Interviewer: The target is a lipocalin-like domain-containing protein from Chryseobacterium: MKKVCLSILTILLLTSCSNGDSETTEENKNQSQQFIGKWHRYKTIILNGKTDVPLNSYNHAKCEIEAIHELTSNSKYLLTNYVLNYSTNQCQQIGGVETYPYSYSSSTNILNIDGEKYYIKHSDSNELILQDYDYYDQNGDGTKDKKLDYYKK

The starting minibinder has 71 residues: MSSRRFRLLSQSKLHRIFAFFEEDGEIIAVTVPRSKKELRAKLEEHIDQEAIIRVDENGVLEKVEFLREVQ

Predicted complex (target, then binder):
């Protein structure tokens, strides 16, 4: 009669680090999420880069206003474009919905959409105003001018 | 050769780099370089305007001339 003793060493890694701190008040330093939503660009103003005097102001065409510029809470920018269908006199979607990543920096108030940077000049629940980060000298006076795009719901 | 006339239908804003042109019911999409900020601004100001365009072998918009200037 033979008895064989077999010892099995099982190593259990126990990682149980749970603070019972249930509630952390997040300090949201800004209404930064107010730019989240679906937007329609309806107006553009070009300002003299030195003086802020308007150089040009124009309203966008009907079907360009129909375009949907969406900024999502999961950091995506979605663009849906429309063109005028001359047979129906209706705005018709052209192409698919385009999706790009975006990021936002609260310290600079810059919205970066797939490498295109914009200052957020104004943001509330009904209006969004973006200024191109790096526009060009449109009037030839040696200073880059300012392009402001106006968005509404 | 005779120049073809197009109508600018739309140009993407913020990020899309295509412009859509129409000639006699045919729609074409052309690539608009991000670096060409003046060209992009001109397109944004001339939606629904007639234009003469030049597109390279890669579908990139090289030049546009609008038949009516707008501010």
């Amino acid at each position: 009669m033979k008895k064989v003793c077999l010892s099995i060493l099982t190593i259990l890694l126990l990682t149980s680090c749970s603070n019972g701190d249930s509630e952390t008040t997040e300090e949201n330093k800004n209404q930064s999420q107010q730019f989240i939503g679906k937007w329609h660009r309806y107006k553009t103003i070009i300002l003299n880069g030195k003086t802020d005097v308007p150089l040009n102001s124009y309203n966008h065409a009907k079907c360009e206003i129909e375009a949907i510029h969406e900024l999502t809470s999961n950091s995506k920018y979605l663009l849906t474009n429309y063109v005028l269908n001359y047979s129906t006199n209706q705005c018709q979607q052209i192409g698919g919905v385009e999706t790009y990543p975006y990021s936002y920096s609260s310290s600079t108030n810059i919205l970066n959409i797939d490498g295109e940077k914009y200052y957020i000049k104004h943001s509330d629940s009904n209006e969004l105003i973006l200024q191109d980060y790096d526009y060009y000298d449109q009037n030839g006076d040696g200073t880059k001018d300012k392009k402001l795009d106006y968005y509404k719901k | 050769m005779s120049s073809r006339r197009f109508r600018l239908l739309s140009q993407s804003k913020l990020h899309r780099i295509f412009a859509f042109f129409e000639e006699d019911g045919e729609i074409i999409a052309v690539t608009v370089p991000r670096s060409k900020k003046e060209l992009r601004a001109k397109l944004e100001e001339h939606i629904d305007q007639e234009a003469i365009i030049r597109v390279d072998e890669n579908g990139v918009l090289e030049k546009v001339e609008f038949l009516r200037e707008v501010q």

Where does it sit?

Designer: Its helix meets target Arg41, Tyr58 and Lys147, while its strands and loops reach target Val83, Tyr86, Tyr100 and Asp114. All structures and outcomes here are computed predictions, not measurements. Each candidate is built on the best design so far, the incumbent, and compared with it.

Interviewer: What happens with Arg34Lys and Glu44Gln in the binder?

Designer: The candidate ranks lower and cannot be placed reliably. Binder Arg34 had bonded to both the side chain and backbone of target Asp114, and Glu44 had formed salt bridges with target Arg41 and Lys147. Lysine offers fewer hydrogen bonds and glutamine lacks the charge, so either could be responsible.

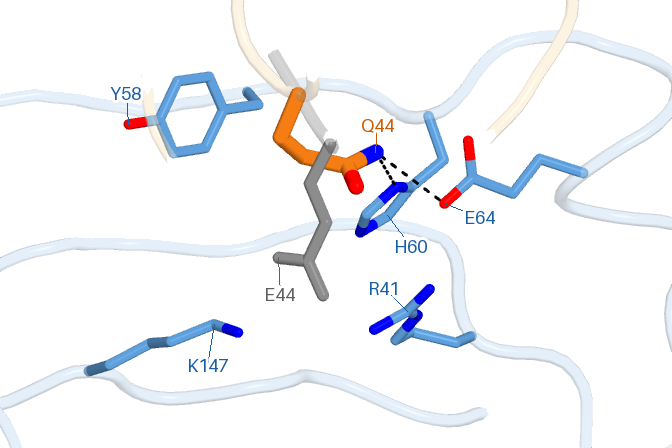
Glu44Gln near target Arg41 and Lys147, with the old side chain gray, the new orange and target residues blue. Here and below, any dashes link polar atoms that lie close in one sampled model; the description keeps to bonds found in a majority of the models.

Interviewer: And Ser12Trp with His15Arg?

Designer: It ranks about level, so the incumbent stays. The tryptophan lies against target Leu79, Asn81 and Glu98, and the arginine adds a salt bridge to target Asp114. Losses may offset this: binder Ile27 leaves target Ile94, and binder Arg34 loses its bond to the target backbone.

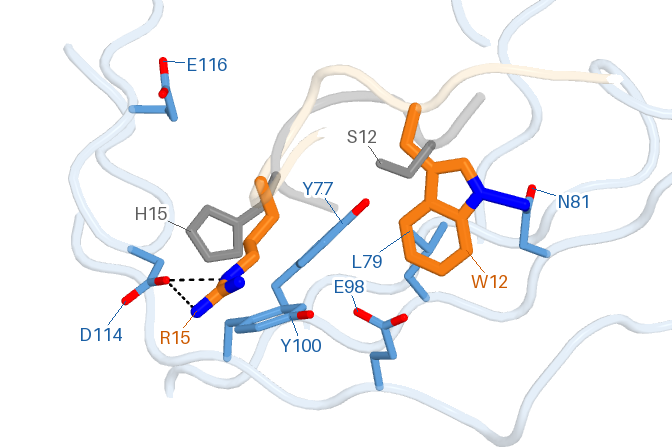
Ser12Trp and His15Arg with target Leu79, Asn81, Glu98 and Asp114.

Interviewer: What about Arg7Ile and Glu44Gln?

Designer: They are predicted to weaken binding, and the pose becomes uncertain. Binder Arg7 had rested against target Tyr86. Neutralizing binder Glu44 is again a suspect, though not an isolated one.

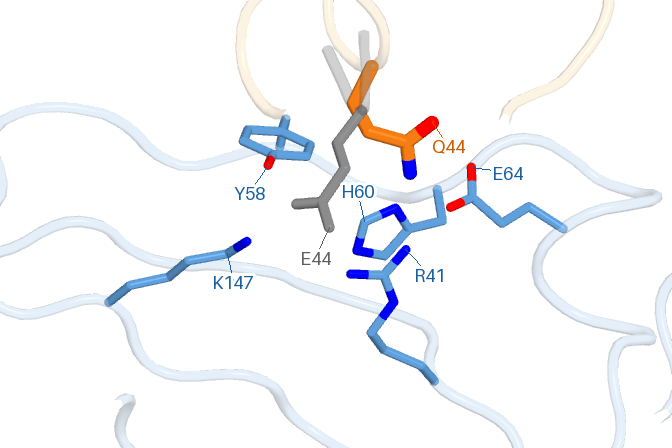
Glu44Gln, laid onto the earlier pose, near target Arg41 and Lys147.

Interviewer: Arg16Asn with Glu44Tyr?

Designer: This ranks lower, with no dependable placement. Binder Arg16 had no steady partner, which points toward the tyrosine: a bulky, neutral ring cannot replace an acid's salt bridges.

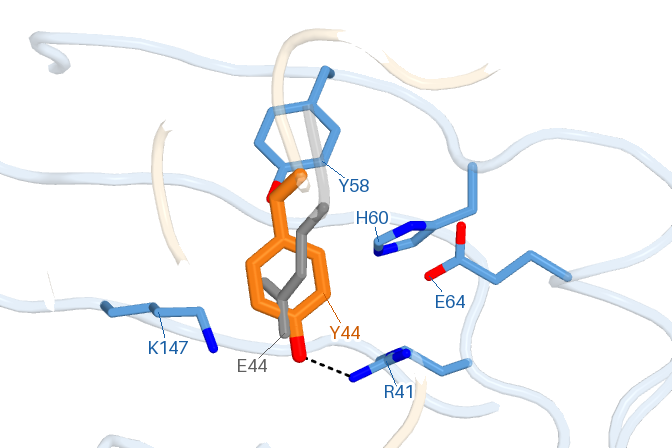
Glu44Tyr beside target Arg41, Tyr58 and Lys147.

Interviewer: How do Ile27Lys and Lys37Phe fare?

Designer: They rank lower, leaving the arrangement unresolved. Binder Ile27 had touched target Ile94, a greasy neighbor for a new charge. Binder Lys37 had hydrogen-bonded to the backbone of target Asp134, which a phenyl ring cannot do. Either mismatch might matter.

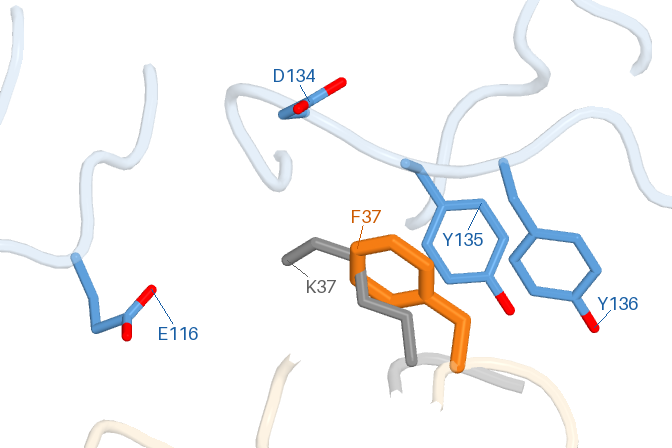
Lys37Phe near target Asp134 and Tyr135.

Interviewer: Ala41Gly and Glu44Thr?

Designer: Predicted binding weakens, and no clear pose emerges. Binder Ala41 had sat against target Tyr136. Glycine may loosen the helix, while threonine lacks glutamate's reach and charge.

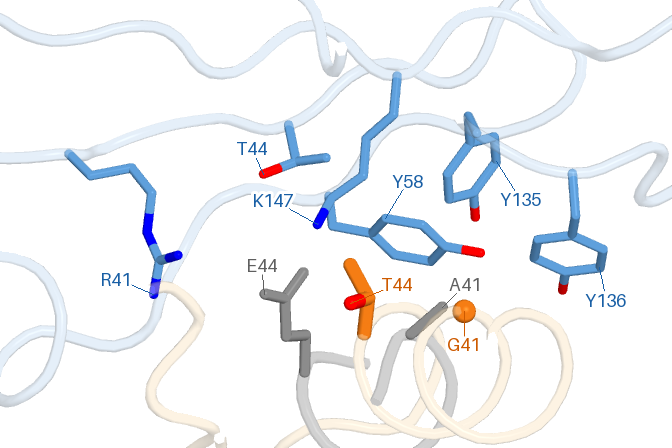
Ala41Gly and Glu44Thr with target Arg41, Tyr136 and Lys147.

Interviewer: What of Ser12Ala with Arg16Lys?

Designer: The ranking is essentially unchanged, and neither is kept. Alanine, like serine, only grazes target Leu79 and Asn81, and binder position 16 still lacks a steady partner.

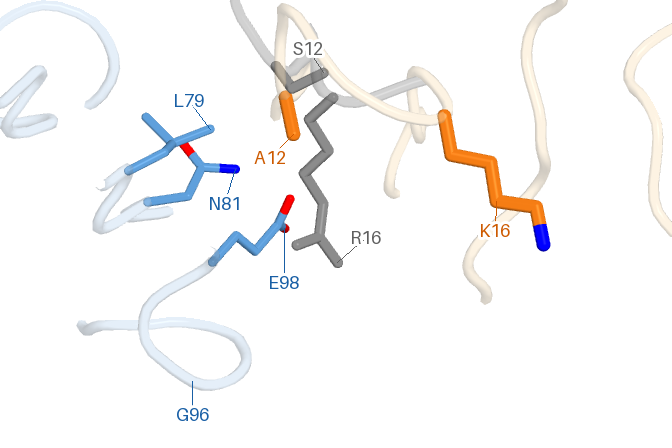
Ser12Ala and Arg16Lys near target Leu79, Asn81 and Glu98.

Interviewer: Phe20Gln and Glu57Lys?

Designer: This candidate ranks far higher and becomes the incumbent. Binder Phe20 had leaned on target Ile94, whereas the glutamine just brushes target Tyr86. The binder shifts, bringing its Phe18 onto Ile94 and giving its Ala41 a backbone hydrogen bond with target Tyr58. Removing the ring may allow better seating. Binder position 57 has no steady contact before or after, but its contribution cannot be separated.

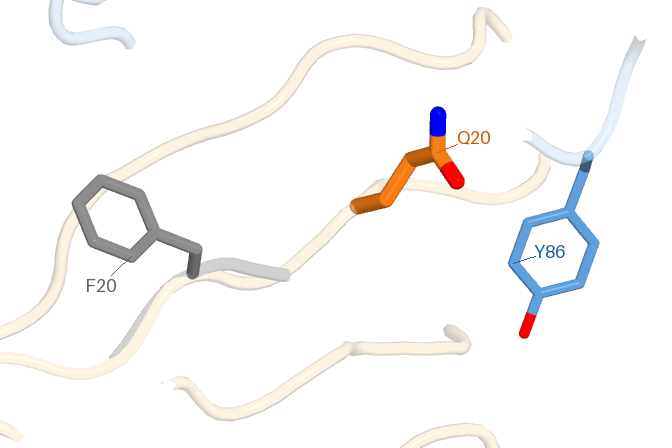
Phe20Gln near target Tyr86, with the old binder laid onto the new pose.

Interviewer: How about Asp24Asn and Glu38Lys?

Designer: They rank lower. Binder position 24 stays out of steady contact, and position 38 still touches target Tyr136. Hydrogen bonds to target Glu98 and Tyr118 appear while binder Ala41 loses its own, so the contacts do not clearly explain the drop.

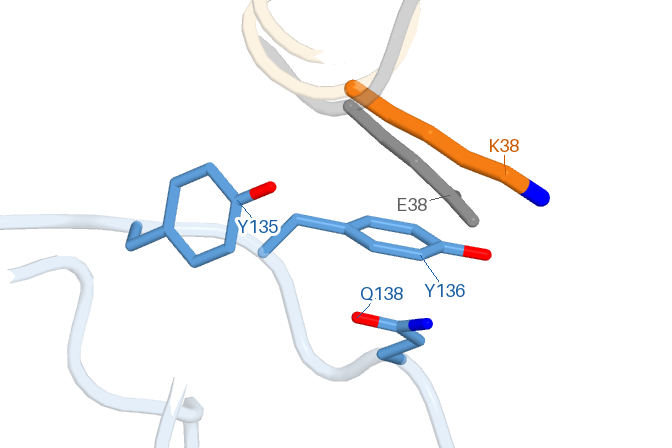
Glu38Lys beside target Tyr135, Tyr136 and Gln138.

Interviewer: Arg4Lys with Glu44Tyr?

Designer: That ranks far lower, without a trustworthy pose. Binder Arg4 had no steady contact, but Glu44 had both its salt bridges and a hydrogen bond to target Tyr58. Losing that network is the likelier cause.

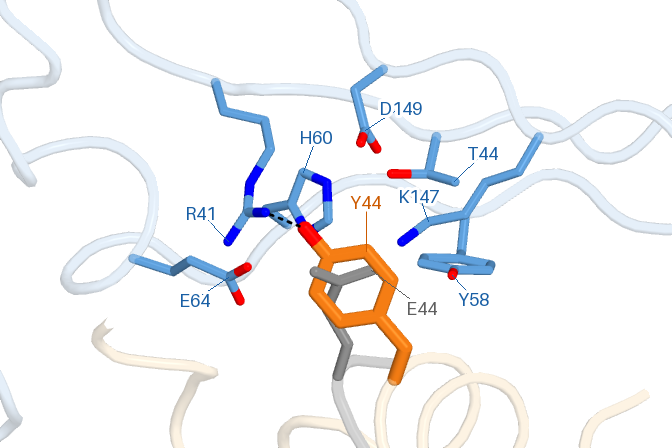
Glu44Tyr among target Arg41, Tyr58, His60 and Lys147.

Interviewer: And Arg7Glu with Lys37Glu?

Designer: The pair is predicted to weaken binding greatly, and placement becomes unreliable. Binder Arg7 had lain against target Val83 and Tyr86, and binder Lys37 against target Asp134 and Tyr135. Both charges reverse, and an acid beside Asp134 is plausibly repelled.

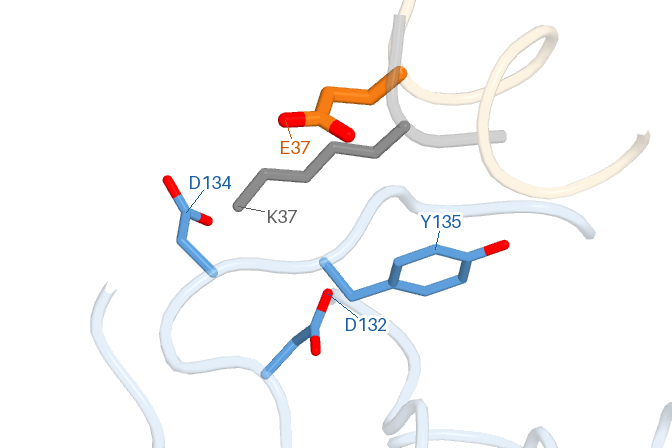
Lys37Glu, laid onto the earlier pose, near target Asp132, Asp134 and Tyr135.

Interviewer: What do Lys13Ile and Glu45Gln do?

Designer: They rank higher and are carried forward. Binder Lys13 had touched target Tyr100 and Asp114; in a shifted pose, isoleucine meets target His69 and Tyr77, whose rings may suit a nonpolar side chain. The glutamine preserves glutamate's contacts with target Asn56 and Tyr58. Binder Lys37 gains a salt bridge to target Asp132, while binder Arg34 loses one to target Glu116. Neither substitution can take sole credit.

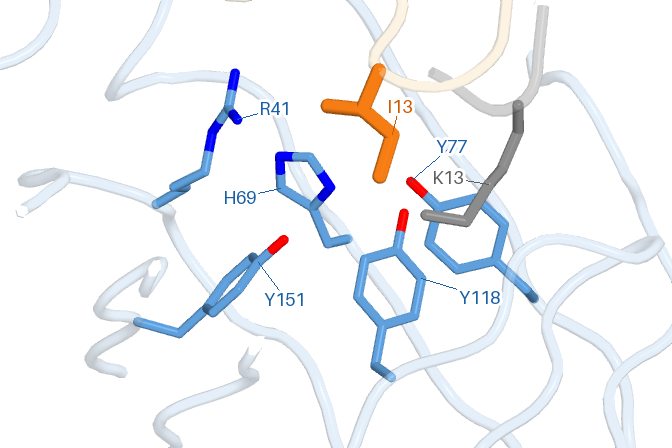
Lys13Ile near target His69 and Tyr77, with the old binder laid onto the new pose.

Interviewer: Leu9Val and Gln11Tyr?

Designer: They rank far lower, and the binder's position is uncertain. Its Leu9 had reached target Val83, which the shorter valine might miss. Its Gln11 had a backbone hydrogen bond with target Glu64, which tyrosine need not break.

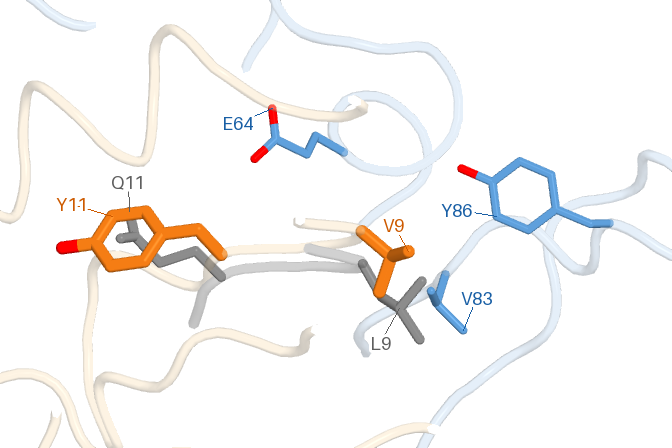
Leu9Val and Gln11Tyr with target Glu64, Val83 and Tyr86.

Interviewer: Gln11Tyr with Ile47Val?

Designer: Predicted binding is much weaker. Binder Ile47 had nestled against target Ala61 and Glu64, but valine, one carbon smaller, makes no steady contact. The tyrosine hydrogen-bonds to target His60, yet the pose moves and binder Leu9, Ser10 and Ile13 all lose contacts.

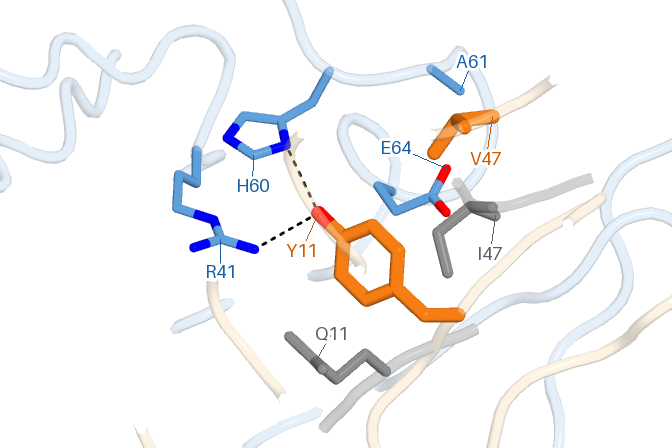
Gln11Tyr and Ile47Val near target His60, Ala61 and Glu64.

Interviewer: And Gln11Tyr with Gly59Val?

Designer: This roughly ties with the incumbent, which stays. The backbone bond with target Glu64 survives, and binder position 59 has no steady partner either way. Tyrosine is tolerated here, suggesting that shortening binder Leu9 or Ile47 drove the previous two drops.

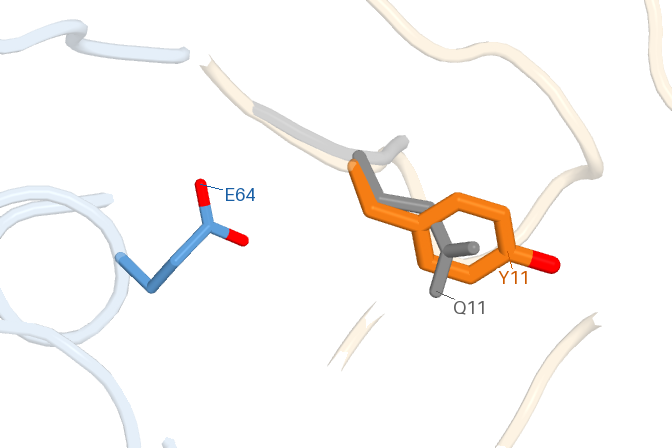
Gln11Tyr beside target Glu64.

Interviewer: What about Gln11Met and Arg16Lys?

Designer: The candidate ranks far lower, with no convincing pose. Arg16Lys was tolerated when that position had no partner, but the incumbent's arginine forms a salt bridge with target Glu98, whose geometry lysine may not match. Methionine could also disturb the backbone bond with target Glu64, so the cause remains open.

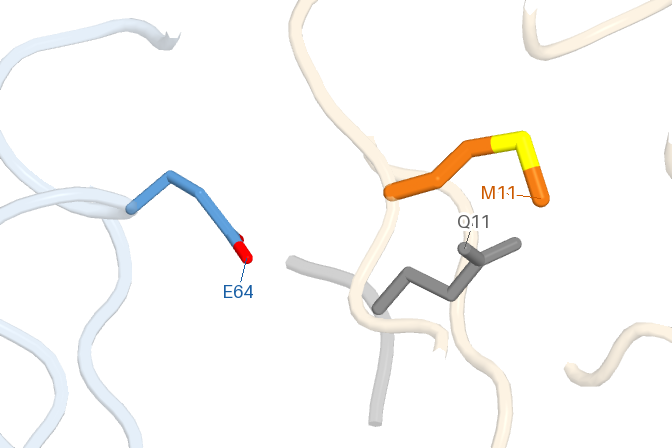
Gln11Met beside target Glu64.

Interviewer: Which design is best overall?

Designer: The one carrying Lys13Ile, Phe20Gln, Glu45Gln and Glu57Lys. It ranks far higher than the start and has a confidently predicted interface: MSSRRFRLLSQSILHRIFAQFEEDGEIIAVTVPRSKKELRAKLEQHIDQEAIIRVDKNGVLEKVEFLREVQ

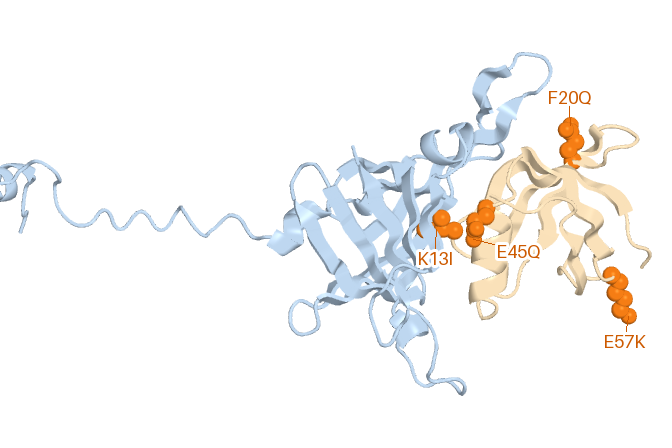
The final complex, with the target pale blue, the binder pale orange and side chains that differ from the start as orange spheres.

Interviewer: What does this target want from a binder?

Designer: The predictions favor matched charges: glutamate at binder position 44 for target Arg41 and Lys147, and basic residues at binder positions 16, 34, 37 and 40 for target Glu98, Asp114, Glu116 and Asp132. They also favor nonpolar packing, with binder Leu9 on target Val83, Ile13 on target His69 and Tyr77, Phe18 on target Ile94, and Ile47 on target Ala61. Glutamine suits binder positions 20 and 45.

Because substitutions come in pairs, each preference is an inference. Within that limit, the predictions argue against removing the acid at binder position 44, making 37 acidic or aromatic, shortening 9 or 47, or assuming that lysine can replace a salt-bridged arginine.